The target is the pyocin activator protein PrtN from Alteromonadales.

Target sequence: MSNRIKNQVSTTLQSLKEEFNETLFVRLDRISERYLGMKTATAKRRAGECALPFPVSRLNDSQKSPYVVQLTVLADYIDNRFRADYDEWKKAQYAN

Starting minibinder sequence: HKPYRRQTREERDDIRDSLVVQAFNAMLEGRPMAEALAGYLDRLVELGRISPEARAALREFLEGLEPGPDALRRLQDFAEAALAA

Structure prediction before any mutation:
Amino acid sequence: MSNRIKNQVSTTLQSLKEEFNETLFVRLDRISERYLGMKTATAKRRAGECALPFPVSRLNDSQKSPYVVQLTVLADYIDNRFRADYDEWKKAQYAN
Amino acid sequence: HKPYRRQTREERDDIRDSLVVQAFNAMLEGRPMAEALAGYLDRLVELGRISPEARAALREFLEGLEPGPDALRRLQDFAEAALAA
């Protein structure tokens, strides 16, 4: 893999930290529309069904506790989507 | 600064959740929760989203809150009550 893909991962995490002004975890409802393309109610329902593309957690055993996502997990999710697209493009170049 | 405006249930829940998550991140980093949240509380007062009295109550609560397995649940409950008052 090229250094560009490695740099993309580092840049993604840095961008997320700056966007949310958080270092470790962010609320699911702050990322659902922009990064998952779904309304917050839908994202919460899917979180309870374990139907999101990455793990989420409640911060305590209260049903009122928000769901959170670790920023490294979100960054990896974004970068894995990009890496899969890059690999598909790469295969197309060599299959001629 | 905006004068305080009573928040809806949804708006209060949003503030409560933000406080809990920011406190969680502060605990993981070993930062005092009251210090980590002070700027956010000041911002909320500036926007009229909490009263100066609610900020004072929340700051005092956070200053006395020990990190631990019950801390976030205690903060969640206190914030819900303080924001509804």
């Amino acid at each position: 893999m090229s250094n560009r893909i490695k740099n993309q991962v580092s840049t993604t995490l840095q961008s997320l930290k700056e966007e949310f002004n958080e270092t470790l975890f962010v609320r699911l409802d702050r990322i659902s529309e922009r990064y998952l393309g779904m309304k917050t109610a839908t994202a919460k329902r899917r979180a309870g069904e374990c139907a999101l593309p990455f793990p989420v957690s409640r911060l305590n055993d209260s049903q009122k506790s928000p769901y959170v996502v670790q920023l490294t997990v979100l960054a990896d999710y974004i970068d894995n989507r990009f890496r899969a697209d890059y690999d598909e493009w790469k295969k197309a170049q060599y299959a001629n | 600064h905006k004068p305080y405006r009573r928040q809806t249930r949804e708006e209060r829940d949003d503030i409560r959740d933000s406080l809990v998550v920011q406190a969680f991140n502060a605990m993981l980093e070993g930062r005092p929760m009251a210090e980590a949240l002070a700027g956010y509380l000041d911002r909320l007062v500036e926007l009229g989203r909490i009263s100066p009295e609610a900020r004072a109550a929340l700051r005092e609560f956070l200053e006395g809150l020990e990190p631990g397995p019950d801390a976030l649940r205690r903060l969640q409950d206190f914030a819900e009550a303080a924001l509804a008052a």

Every structure and binding effect described here is a computational prediction, not a measurement.

## Candidate 1

In the binder's helix 1, R16 grazes target K64, while D17 packs against target R27 and P66, near the like-charged target D29. After R16Y and D17E, how does binding compare with the parent, the best design so far?

It is predicted to be worse. No reliable bound arrangement emerges, so neither substitution can be singled out.

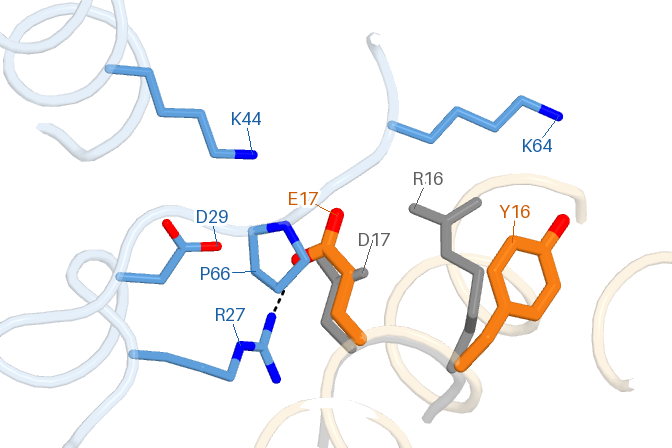
R16Y and D17E near target R27, K64 and P66, with old side chains gray, new ones orange and target residues blue. Here and below, any dashes link polar atoms that lie close in one sampled model; some don't hold up in repeat predictions, and the text doesn't count them.

## Candidate 2

Binder Q22, in helix 1, only brushes target E22. Which binds more tightly, the Q22H variant or the parent?

The variant, by prediction. Histidine hydrogen-bonds to target E22 and packs against it, and binder N25 gains packing there too. The ring probably offers this acid a better-placed partner. Q22H carries forward.

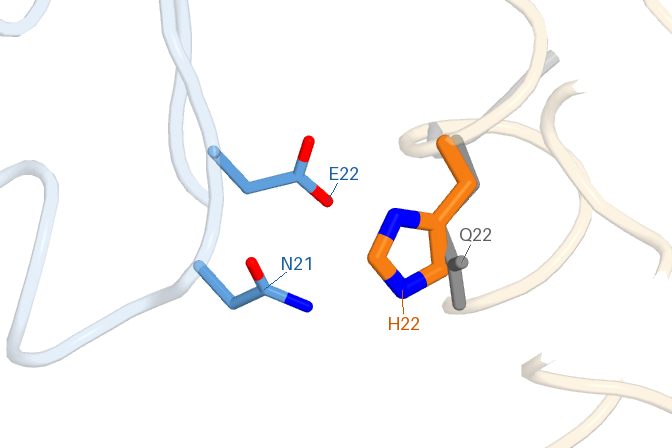
Q22H beside target N21 and E22.

## Candidate 3

Binder D17 rests on target R27 and P66, while Q76, in helix 4, hydrogen-bonds to target S62 and packs against K64. Is D17L with Q76P beneficial, detrimental or neutral?

Strongly detrimental in the prediction, with no dependable docking. Leucine removes a negative charge beside an arginine, and proline may distort the helix. Either could be responsible.

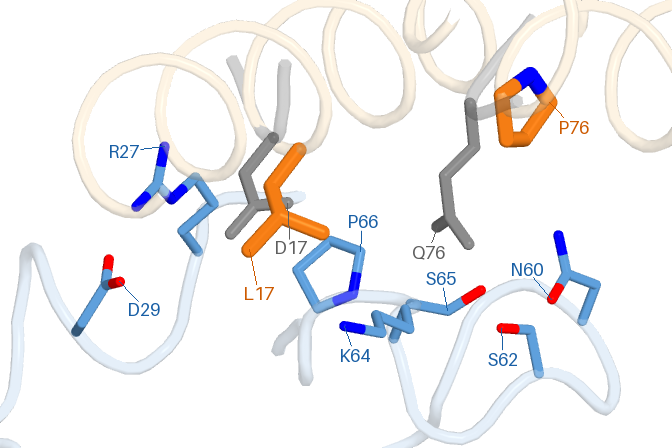
D17L and Q76P with target R27, S62, K64 and P66.

## Candidate 4

Binder F24 packs against target F25 and L59, L72 in helix 4 meets the same L59, and E60 in helix 3 has no stable contact. Do F24A, E60R and L72A together help or hurt?

They are predicted to help, and all three are kept. A24 still reaches both partners, A72 skims target L59 and N60, and R60 stays clear. Binder V20 now packs on target L59, and binder V21 and N25 on target F25. Smaller side chains may let helix 1 settle closer, though no substitution is tested alone.

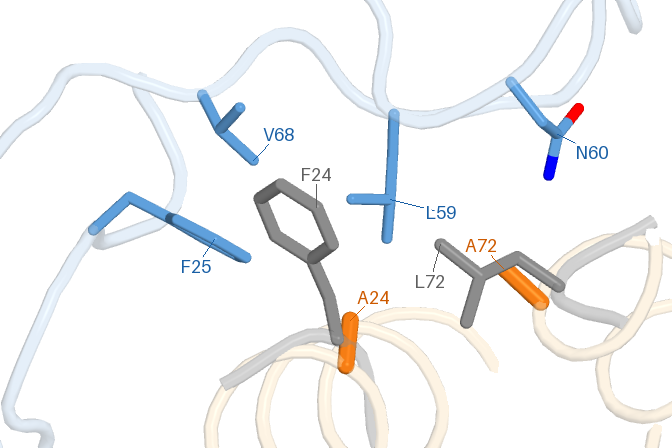
F24A and L72A around target F25 and L59.

## Candidate 5

Binder D14 forms a salt bridge and a backbone hydrogen bond with target R27. Binder S18 also hydrogen-bonds to that arginine, and R73, in helix 4, lies against target N60 and S62. Following D14E, S18L and R73E, how does the binder compare with the parent?

It is predicted to bind far worse, and no trustworthy complex forms. Disturbing the polar contacts around target R27 is a plausible cause, but the charge reversal at binder position 73 could also matter.

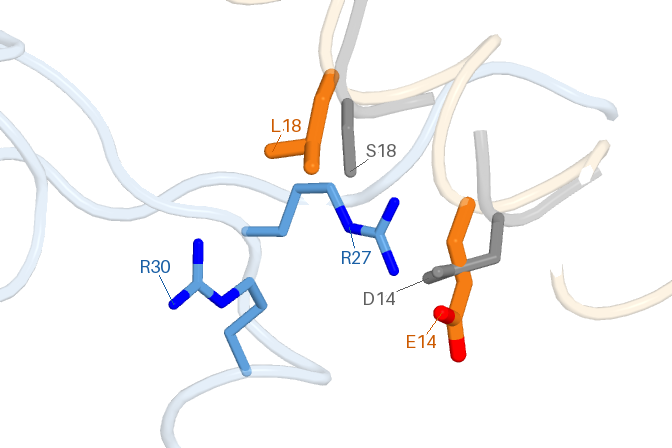
D14E and S18L near target R27 and R30.

## Candidate 6

Binder D17 sits against target R27 and P66. Which binds more tightly, the D17F variant or the parent?

The parent, by a wide computed margin; the variant finds no convincing placement. Together with the glutamate and leucine candidates, this suggests that the site prefers a short acid.

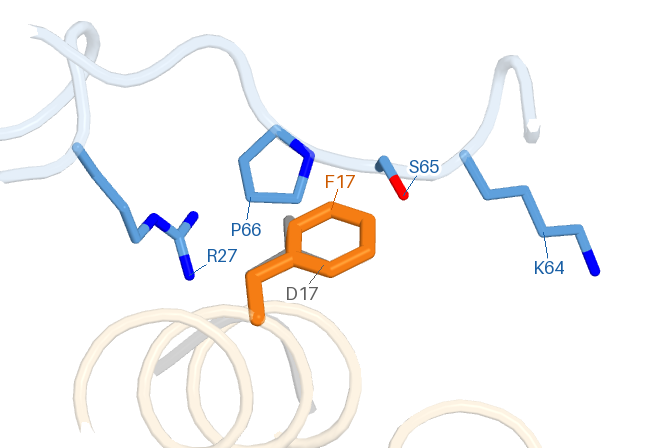
D17F beside target R27 and P66.

## Candidate 7

Binder E29, in helix 1, hydrogen-bonds to target T23 and packs against T23 and L24. Is E29D beneficial, detrimental or neutral?

Neutral, as modelled, so the parent stays. Aspartate loses target L24 but keeps both interactions with T23, which apparently suffice.

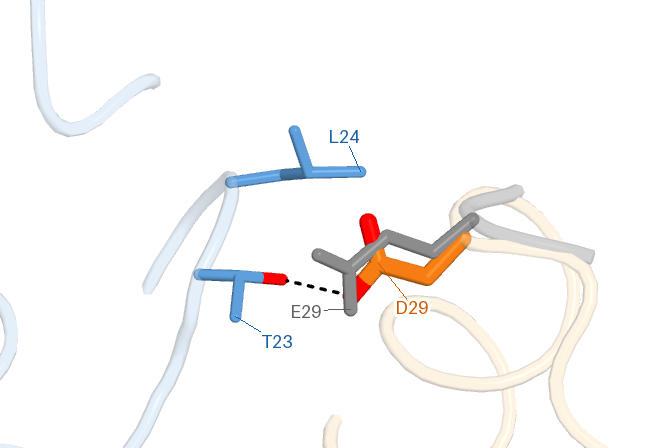
E29D with target T23 and L24.

## Candidate 8

Binder V21 packs against target F25, R27 and L59. Binder N25 hydrogen-bonds to target E22 and the backbone of L24 and F25, and binder Q76 to target N60 and S62. Do V21Q, N25L and Q76N help or hurt?

They are predicted to hurt badly, leaving the binding arrangement uncertain. Glutamine brings polarity to a greasy patch, leucine lacks the hydrogen-bonding amide, and asparagine has less reach. Their effects cannot be separated.

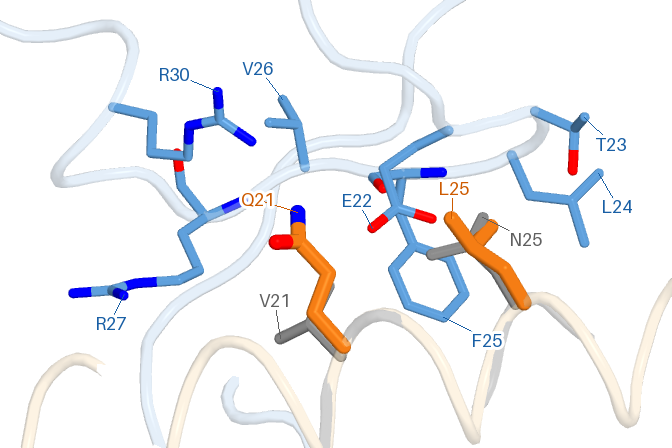
V21Q and N25L laid onto the parent's pose, near target E22, L24, F25 and R27.

## Candidate 9

Binder L28, in helix 1, packs against target L24 and F25. How does binding compare with the parent after L28M?

It is predicted to be comparable, and leucine stays. Methionine covers the same residues, so either hydrophobic side chain seems adequate.

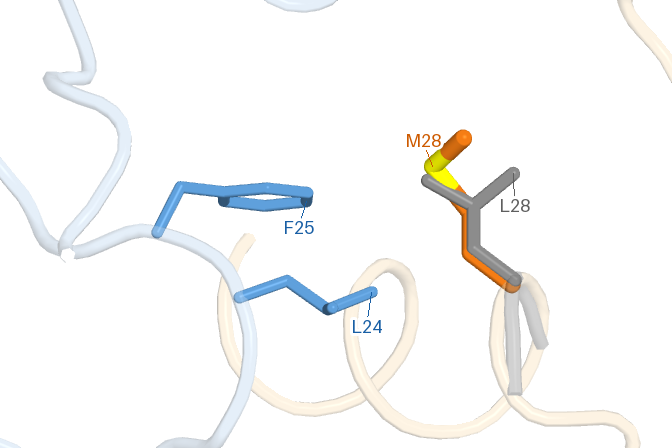
L28M against target L24 and F25.

## Candidate 10

Binder S18 hydrogen-bonds to target R27, while binder E29 contacts target T23 and L24. Which binds more tightly, the variant with S18D and E29D or the parent?

The variant is predicted to, and both substitutions carry forward. Binder D18 forms salt bridges with target R27 and R30, binder D17 gains one with R27, and binder D29 holds on to target T23. Since E29D alone looks neutral, the gain probably comes from the added acid facing the arginines.

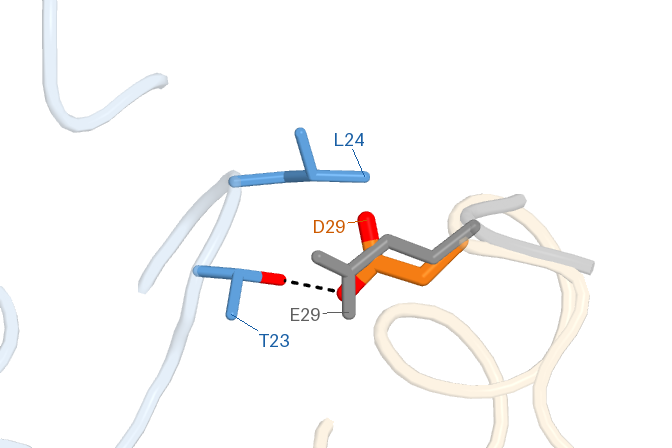
E29D beside target T23 and L24.

## Candidate 11

Neither binder T8, in a loop, nor I15, in helix 1, touches the target consistently. Is T8S with I15V beneficial, detrimental or neutral?

The prediction is neutral. Both smaller side chains also stay off the target, which likely explains it.

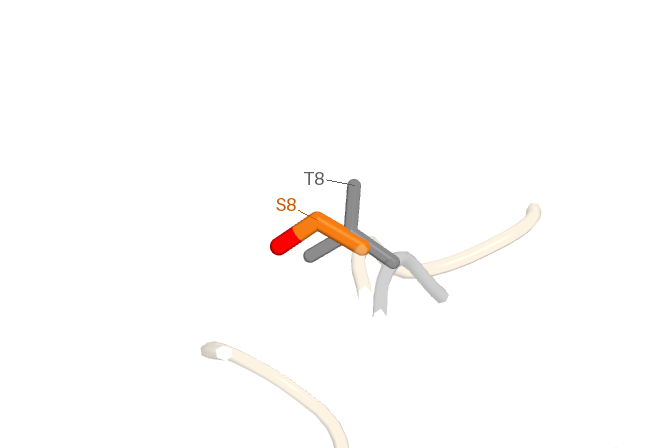
T8S, with no target residue close enough to draw.

## Candidate 12

Binder R9, in helix 1, has no lasting contact, while L28 lies on target L24 and F25. Do R9K and L28M help or hurt?

Neither, computationally. K9 stays clear, and M28 retains only target L24, suggesting some slack in the packing here.

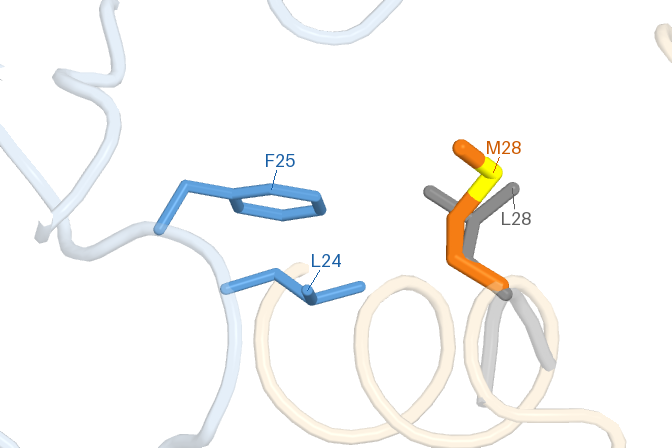
L28M near target L24 and F25.

## Candidate 13

In helix 4, binder Q76 hydrogen-bonds to target S62, and E80 forms a salt bridge with target K64. Both pack against that lysine. Following Q76S and E80W, how does the binder compare with the parent?

It is predicted to bind worse. Neither replacement keeps a stable contact, and binder D18 loses its bridge to target R30. The weakened hold on the target's loop is a likely cause.

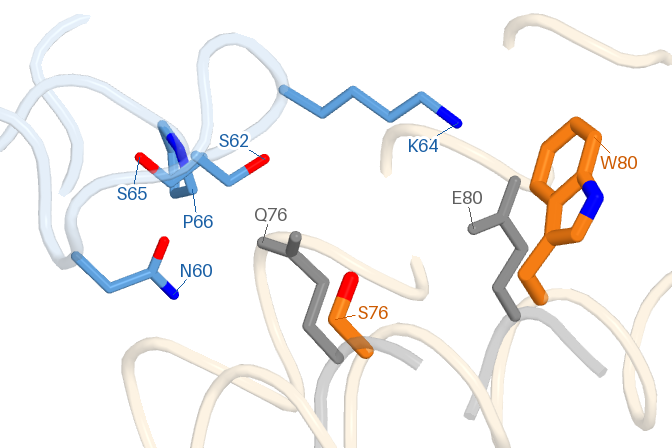
Q76S and E80W facing target S62 and K64.

## Candidate 14

Binder D14 now forms salt bridges with target R27 and R30, plus a backbone hydrogen bond with R27. Which binds more tightly, the D14Y variant or the parent?

The parent, by far, in the prediction. Tyrosine keeps the backbone bond and packs on target R27, but its position's salt bridges vanish, as does the one from binder D18 to target R30. Packing apparently cannot replace charge here.

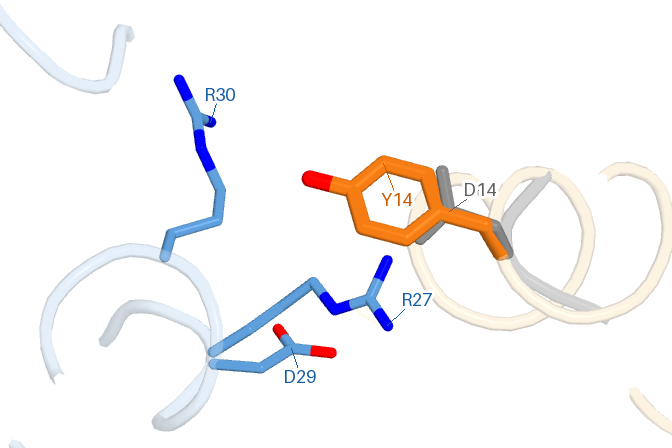
D14Y beside target R27 and R30.

## Candidate 15

Binder T8, R9 and, in helix 4, D70 all lack persistent target contacts. Are T8S, R9K and D70E together beneficial, detrimental or neutral?

Neutral, by prediction. These conservative substitutions create no contacts, so the target probably sees little difference.

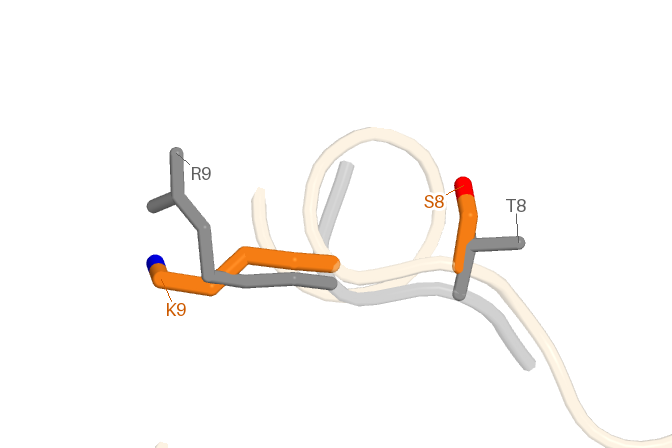
T8S and R9K, with no target residue near enough to show.

## Candidate 16

Binder R6 lies in a loop, without a regular partner on the target. Does R6P help or hurt?

Neither is predicted. Proline also stays off the target, and the loop presumably accommodates its rigidity.

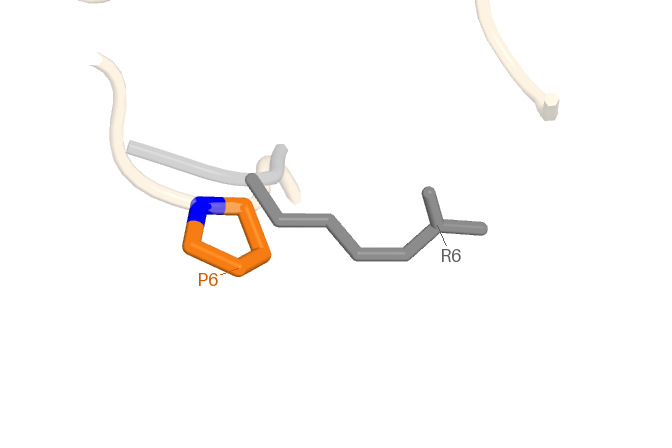
R6P, with no target residue within drawing range.

## Candidate 17

Binder R16 grazes target K64, and binder E80 packs against that lysine and pairs with its charge. How does binding compare with the parent after R16K and E80Q?

It is computed to be comparable, so the parent stays. K16 hydrogen-bonds to the backbone of target K64, Q80 loses contact, and binder D18 loses its bridge to target R30. Either those bridges are dispensable or the new bond compensates.

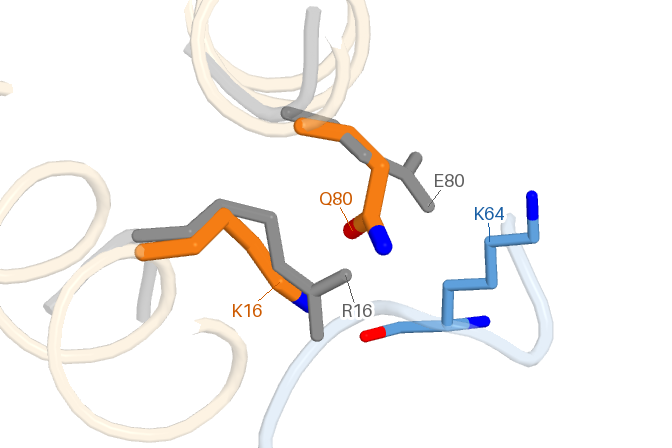
R16K and E80Q around target K64.

## Candidate 18

Binder R6 and, in helix 3, E53 make no sustained contact, while L28 packs on target L24 and F25. Which binds more tightly, the variant with R6P, L28M and E53R or the parent?

Neither; the predictions look equivalent. M28 keeps target L24 and the others stay clear, consistent with all three positions being tolerant.

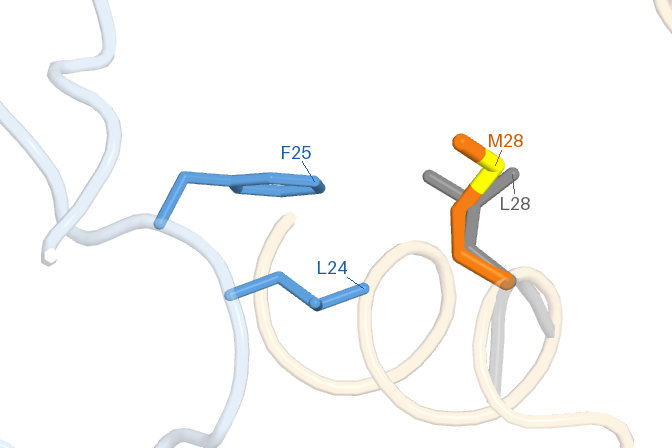
L28M with target L24 and F25.

## Candidate 19

Binder V21 packs against target F25 and R27. Is V21T beneficial, detrimental or neutral?

Detrimental, as modelled. Threonine keeps both partners, and binder Q76 even gains a hydrogen bond to the backbone of target S65. The contacts alone do not explain the loss; a hydroxyl may be costly beside the hydrophobic ring.

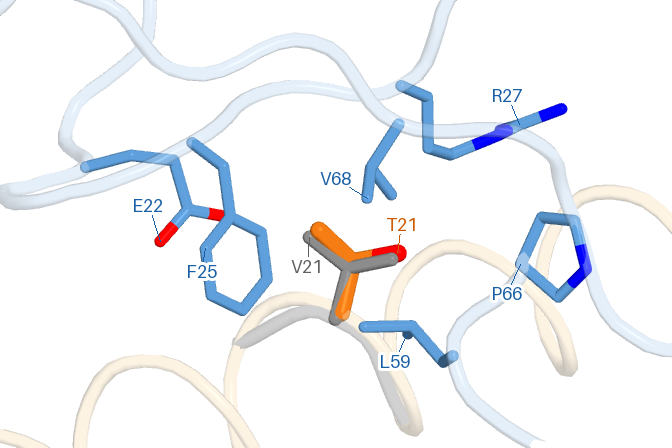
V21T among target F25, R27 and L59.

## What does this target want?

Candidate 10 is the best overall, carrying S18D, Q22H, F24A, E29D, E60R and L72A. It has a confidently modelled interface and is predicted to bind far better than the starting design.

Final sequence: HKPYRRQTREERDDIRDDLVVHAANAMLDGRPMAEALAGYLDRLVELGRISPEARAALRRFLEGLEPGPDAARRLQDFAEAALAA

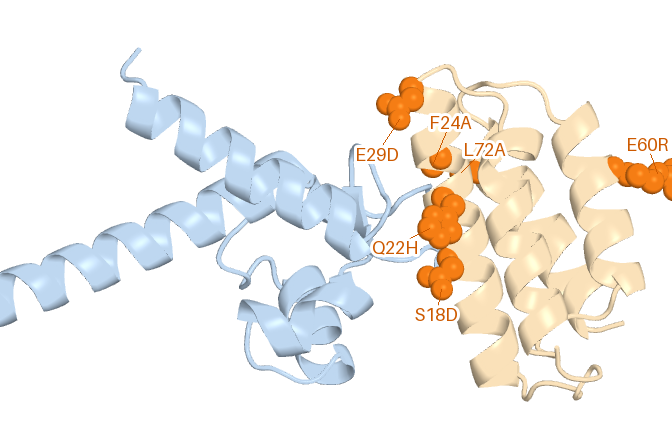
The final complex, with the target pale blue, the binder pale orange and side chains that differ from the start as orange spheres.

The predictions favor short acids at binder positions 14, 17 and 18, facing target R27 and R30. Further along helix 1, they favor compact hydrophobic residues against target F25 and L59: V20, V21 and A24, the last arriving together with A72. Binder position 28 accepts leucine or methionine.

Polar contacts complete the predicted interface. Binder H22 and N25 engage target E22, with N25 also bonding to the target backbone, and either acid at binder position 29 suits target T23. In helix 4, R73 and Q76 meet the target loop around N60, S62 and K64, while E80 appears more negotiable.

The predictions argue against aromatic rings at binder positions 14 and 17, polar side chains at 21, and giving up the contacts of 76 and 80 together.